User: My target is a helix-turn-helix domain-containing protein from Paenibacillus, and my starting binder is a nanobody.

Target: MNGTEFGAYLKQLRKRKGLTMMDVKDLCGISTPYMSQLETGYKGVLPSPEILRKLSAALGVTHIGMMIKAGHVTEDEVLTMRREHGIYD

Starting design: EVQLQASGGGLVQAGGSLRLSCAASGSIFGLLMTAWYRQSPGKERELVAKSVAGRTRYADSVKGRFTISNDAAKNTVDLQMNSLKPEDTAVYYCNALALLRYGGITTNELVWGQGTQVTVSS

Predicted structure:
């Protein structure tokens, strides 16, 4: 996904869980200005794996699933790494 | 599967008090967010009180009169309603972002309870 598409995914997921941006901050510490930037795709900033761990926990999805959607890894790369190293299990 | 059950509604005179309770059942082992909403006839459902990570928020119309509280051991959320007014007459619903475990995976799900009627007479 590009930054705008990923931002829309985050916004849709947050809303489906009934959470405001302040609720996300309370759950995982991500500031409301930064969450707004992520949801809008501002400057195309790709959130770090650490930020995605916080978001995935608050939003009730897997960290690796969110990493794939953000473009940190592809699904094929994850399957390859599982067979060779078990790093993402 | 997972359910919330609200109880404690009824008829009360203005100035009175009621305590609503909402109990989680099924495979729920924690509540990340708890909230009470109300809906009066002909109106949209509105937020009354919310608790997230120990922080509480209230609608302006109920501040100082209503208190939300949790019992993590019982997986319940209560709403203490004091100094009730006829304008508080509504169906009250509880809602929660529930922690669930399926096959070793932890996730969360937004769950709504059935409503309980609160009627405040003049």

How does it sit?

Expert: The structures and binding outcomes here are all computed predictions, not measurements. Numbering is sequential along each chain.

CDR2 faces an acidic stretch of target helix. Binder K50 forms a salt bridge with target D23, R55 with target D26, and R57 with both, while V52 rests against target D23, D26 and L27.

In CDR3, L97 lies against target K17 and L19, and L110 also leans on that lysine. Binder N108 hydrogen-bonds to target K17 through backbone and side chain, and to the target's A58 backbone. Binder T107 bonds to the target's G60 backbone.

User: What does K50Y+R55L do?

Expert: This mutant is predicted to weaken binding greatly. It removes CDR2 salt bridges to target D23 and D26, and no reliable pose emerges. Lost charge pairing is a plausible cause, though neither swap is isolated.

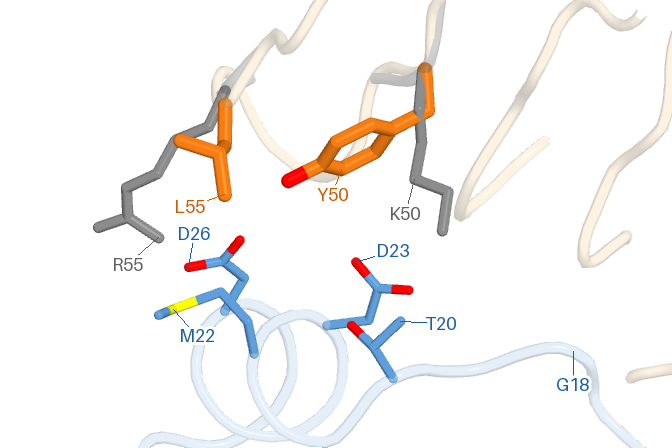
K50Y+R55L overlaid on the earlier pose near target G18, T20, M22, D23 and D26, with old side chains gray, new ones orange and target residues blue. The close-ups each come from a single predicted structure, whose polar contacts are dashed; only those that persist from model to model count as bonds in the text.

User: And K50Y+L97E?

Expert: The modelled interaction gets much weaker. The bridge to target D23 goes, and a charge replaces the leucine against target K17 and L19. Either could matter, and the new placement is uncertain.

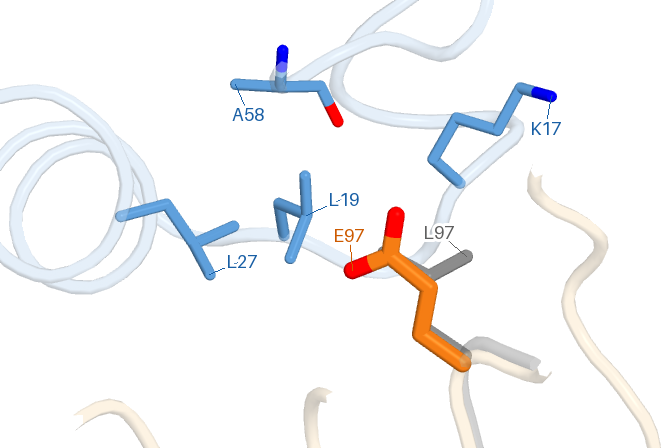
L97E overlaid on the earlier pose, with target K17, L19, L27 and A58.

User: What about V52H+N108T?

Expert: It is predicted to be deleterious, with no dependable pose. Histidine may crowd the target helix where valine fits, and threonine may miss asparagine's hydrogen bonds to target K17 and A58.

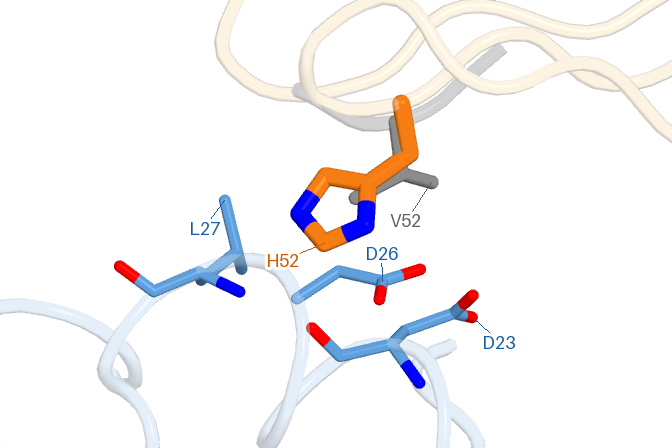
V52H overlaid on the earlier pose, with target D23, D26 and L27.

User: How does K50Y+L110R fare?

Expert: It is predicted to destabilize the complex severely. The pose is unresolved, but beyond losing the bridge to target D23, it puts a positive charge where leucine meets target K17, possibly causing repulsion.

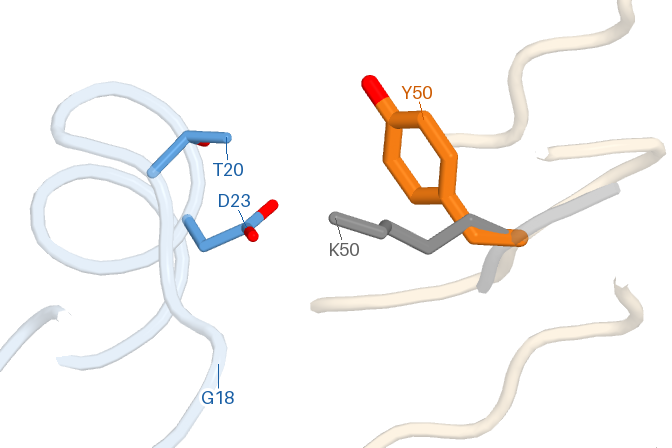
K50Y overlaid on the earlier pose, with target G18, T20 and D23.

User: And L110H alone?

Expert: That swap is computed to be highly unfavorable. Leucine's packing against target K17 gives way to an uncertain pose, suggesting that a polar ring fits poorly along the lysine's hydrocarbon stem.

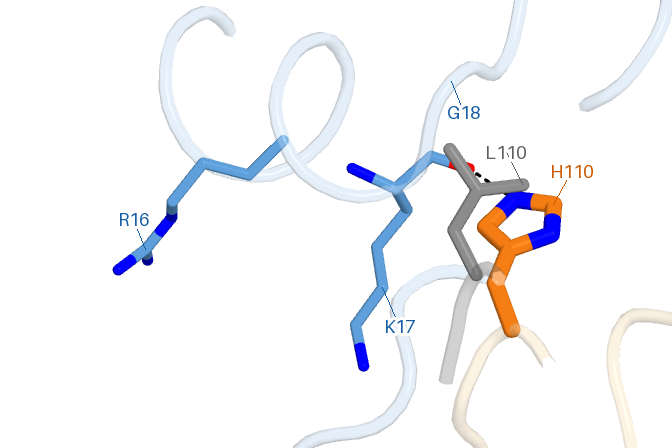
L110H beside target R16, K17 and G18.

User: What happens with M33K in CDR1?

Expert: It is predicted to strengthen binding, and becomes the incumbent, the design that further swaps build on. Methionine only grazes target K17, G18, L19 and D23, whereas lysine hydrogen-bonds to the target's G18 backbone. That bond, and a positive charge near an acidic patch, probably explain the gain.

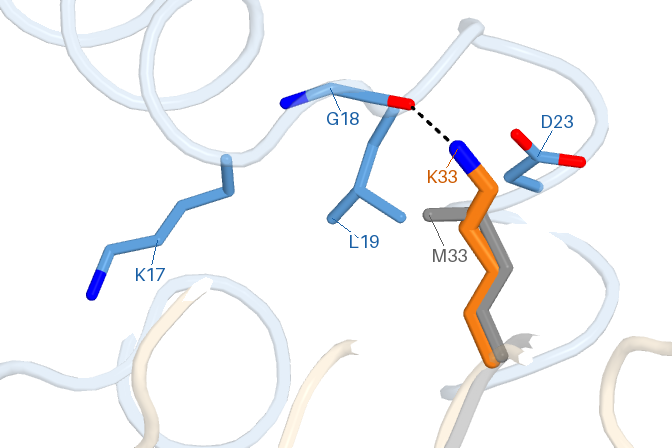
M33K among target K17, G18, L19 and D23.

User: And F29L, in the same loop?

Expert: The modelled interaction gets stronger, so F29L joins M33K in the incumbent. Neither side chain touches the target consistently, so the contacts do not explain why.

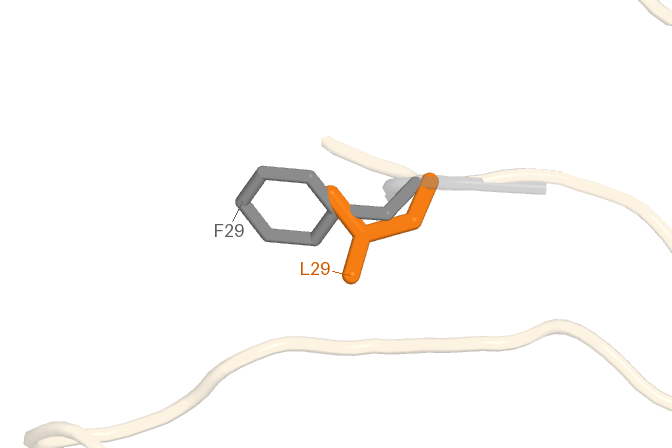
F29L, with no target residue close enough to draw.

User: What does K50L+N108L do?

Expert: It is predicted to weaken binding relative to the incumbent. The nanobody sits differently: L50 has no lasting contact to replace the salt bridge, and L108 leaves target K17 and A58 to lie against target I64, M67 and V73, its backbone bonding to target H63. This greasier contact apparently does not make up for the polar ones.

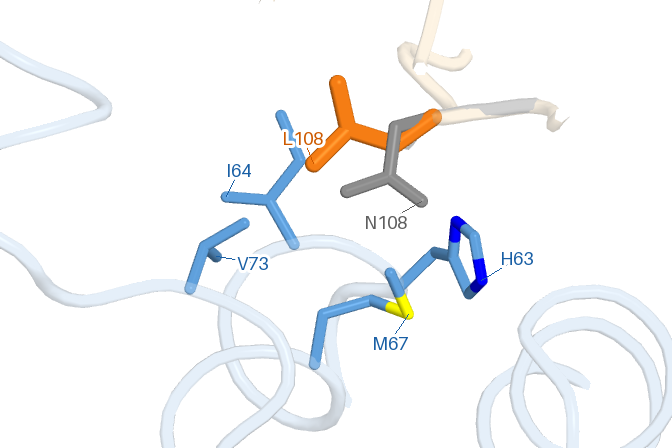
N108L with target H63, I64, M67 and V73, the old binder overlaid on the new pose.

User: How about N108E+L110E?

Expert: This pair is predicted to be strongly deleterious, and yields no trustworthy pose. Glutamates could in principle pair with target K17, but that seems no substitute for asparagine's hydrogen bonds and leucine's packing.

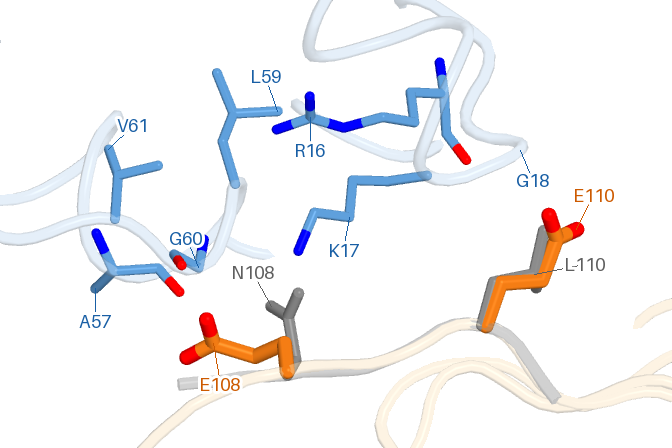
N108E+L110E overlaid on the earlier pose, with target residues including K17, A57 and G60.

User: And T56I+Y102R?

Expert: Together they are predicted to stabilize the complex, and both enter the incumbent. Binder positions 56 in CDR2 and 102 in CDR3 make no persistent target contact before or after, so the gain is unexplained and cannot be assigned to either.

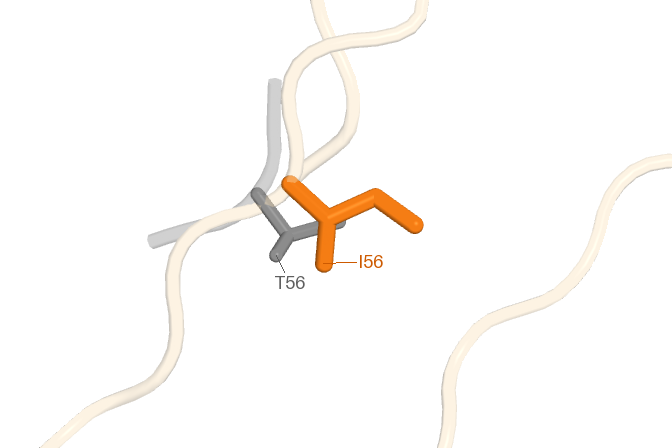
T56I, with no target residue near enough to show.

User: What about N108F?

Expert: Predicted binding weakens sharply. The hydrogen bonds to target K17 and A58 vanish, and in a different pose phenylalanine meets target I64, V78, M81 and R82. The original polar site probably cannot accommodate the ring.

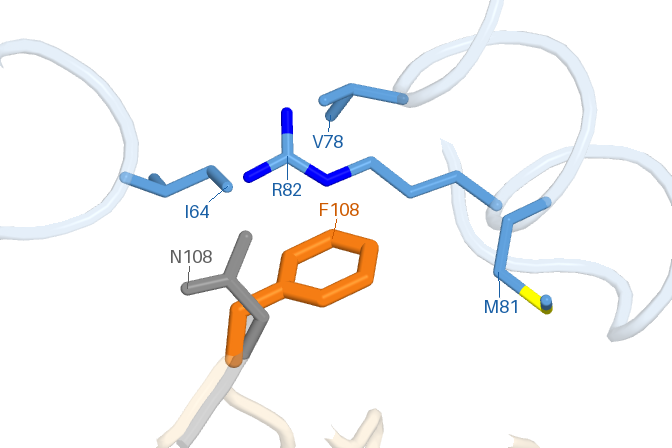
N108F with target I64, V78, M81 and R82, the old binder overlaid on the new pose.

User: And T107D next door?

Expert: It is computed to be very unfavorable. Threonine's hydrogen bond to the target's G60 backbone is lost, and aspartate merely brushes target K17 and G60. The site may need a hydroxyl, which can donate a hydrogen bond where a carboxylate cannot.

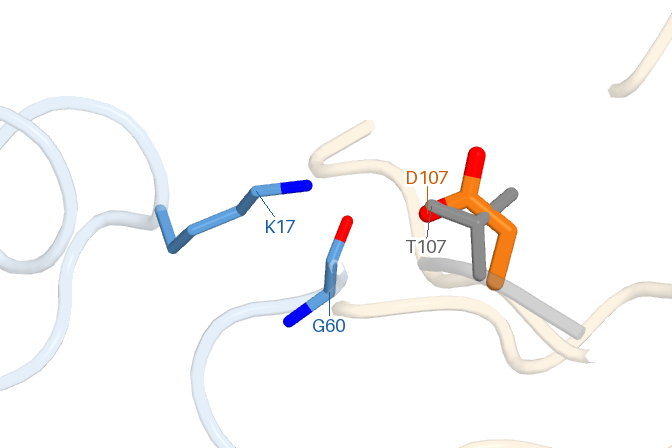
T107D beside target K17 and G60.

User: What does K50R do?

Expert: The modelled interaction gets weaker. Arginine bridges to target D23 just as lysine does, so the contacts offer no clear reason, though its bulkier tip may fit less well.

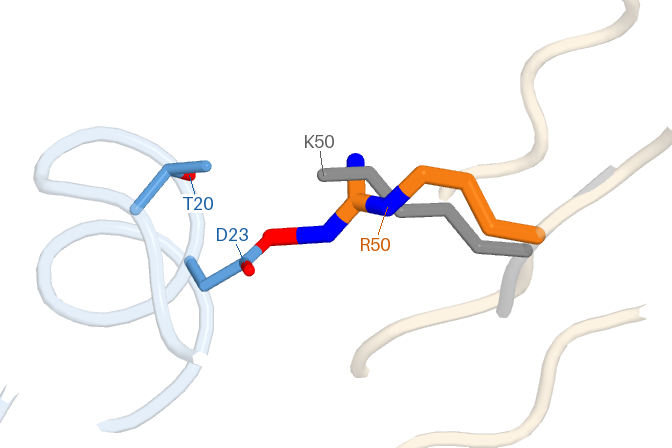
K50R beside target T20 and D23.

User: How does N108S fare?

Expert: It is predicted to destabilize the complex. Serine keeps the bonds to target K17, trades the target's A58 backbone for those of L59 and G60, and nestles against that glycine. Binder A53 also gains contact with target L27. These additions leave the drop hard to explain; perhaps asparagine's particular geometry matters more.

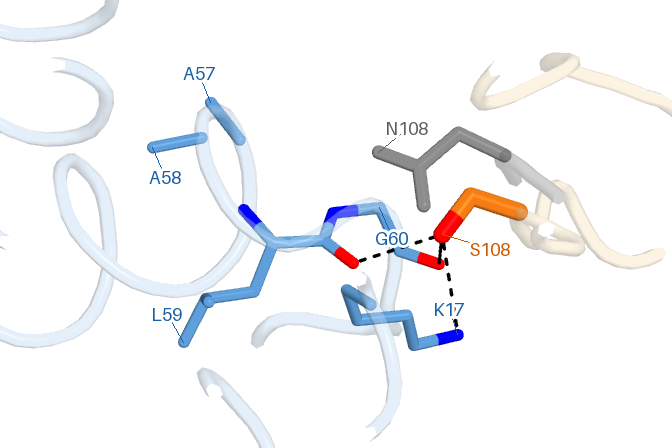
N108S with target K17, A57, A58, L59 and G60.

User: And E109I+L110I?

Expert: This mutant is predicted to weaken binding substantially. Binder position 109 still skims target K17 and position 110 still rests on it, so the contacts do not account for the loss. Removing a negative charge near the lysine, or adding branching close to the CDR3 backbone, could contribute.

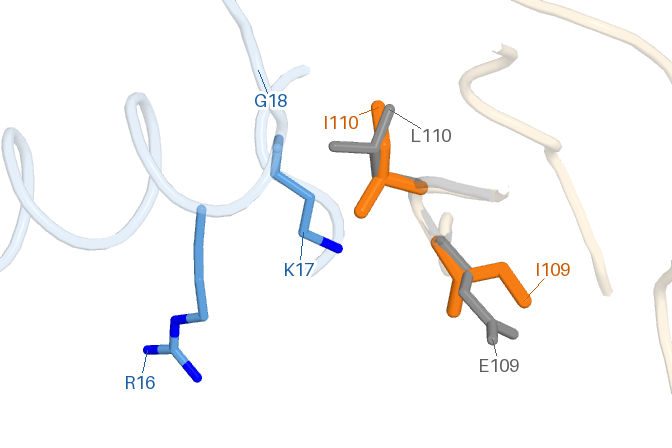
E109I+L110I beside target R16, K17 and G18.

User: What about R55I?

Expert: It is predicted to be roughly neutral, and the incumbent stays. Isoleucine loses the salt bridge to target D26 but still lies against it, while binder K33 gains packing with target D23. That bridge appears dispensable here, or its loss is offset.

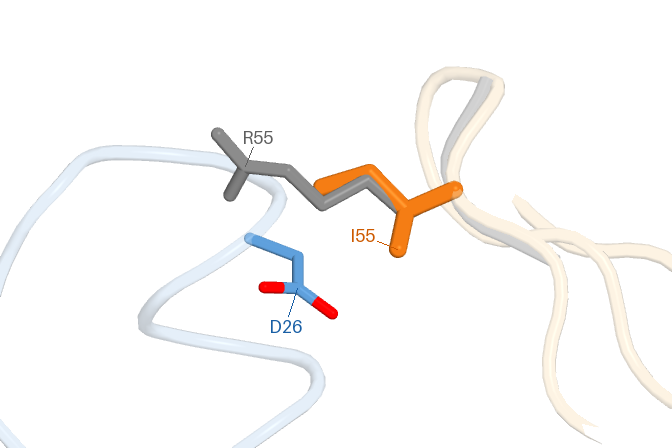
R55I beside target D26.

User: Which design comes out best overall?

Expert: The incumbent carrying F29L+M33K+T56I+Y102R: EVQLQASGGGLVQAGGSLRLSCAASGSILGLLKTAWYRQSPGKERELVAKSVAGRIRYADSVKGRFTISNDAAKNTVDLQMNSLKPEDTAVYYCNALALLRRGGITTNELVWGQGTQVTVSS

It is predicted to bind far more strongly than the start, with a confidently modelled interface. Binder K33 bonds to the target's G18 backbone and here also bridges to target D23. Binder R57 bridges only to target D26, and binder I105 rests on target T62.

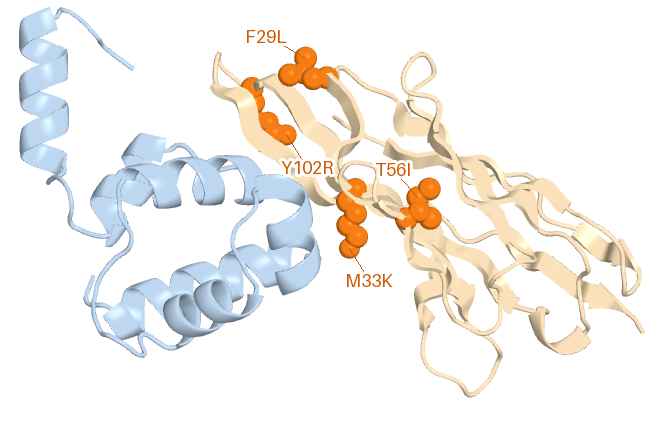
The final complex, target pale blue and binder pale orange, with side chains that differ from the start as orange spheres.

User: So what does this target want from a binder?

Expert: The predictions favor lysines at binder positions 33 and 50, facing target D23, with even arginine a poorer choice at 50. Compact V52 and charged R57 cover target D26, though neither is varied alone, while binder position 55 tolerates isoleucine.

In CDR3, they favor leucines at 97 and 110 around target K17, with T107 and N108 hydrogen-bonding to the target backbone. Away from direct contact, they prefer binder L29 and the I56 and R102 pair, for unclear reasons.

They disfavor aspartate at binder position 107, serine or phenylalanine at 108, and histidine at 110, along with the combinations that strip the charge from 50 or put one at 97 or 110.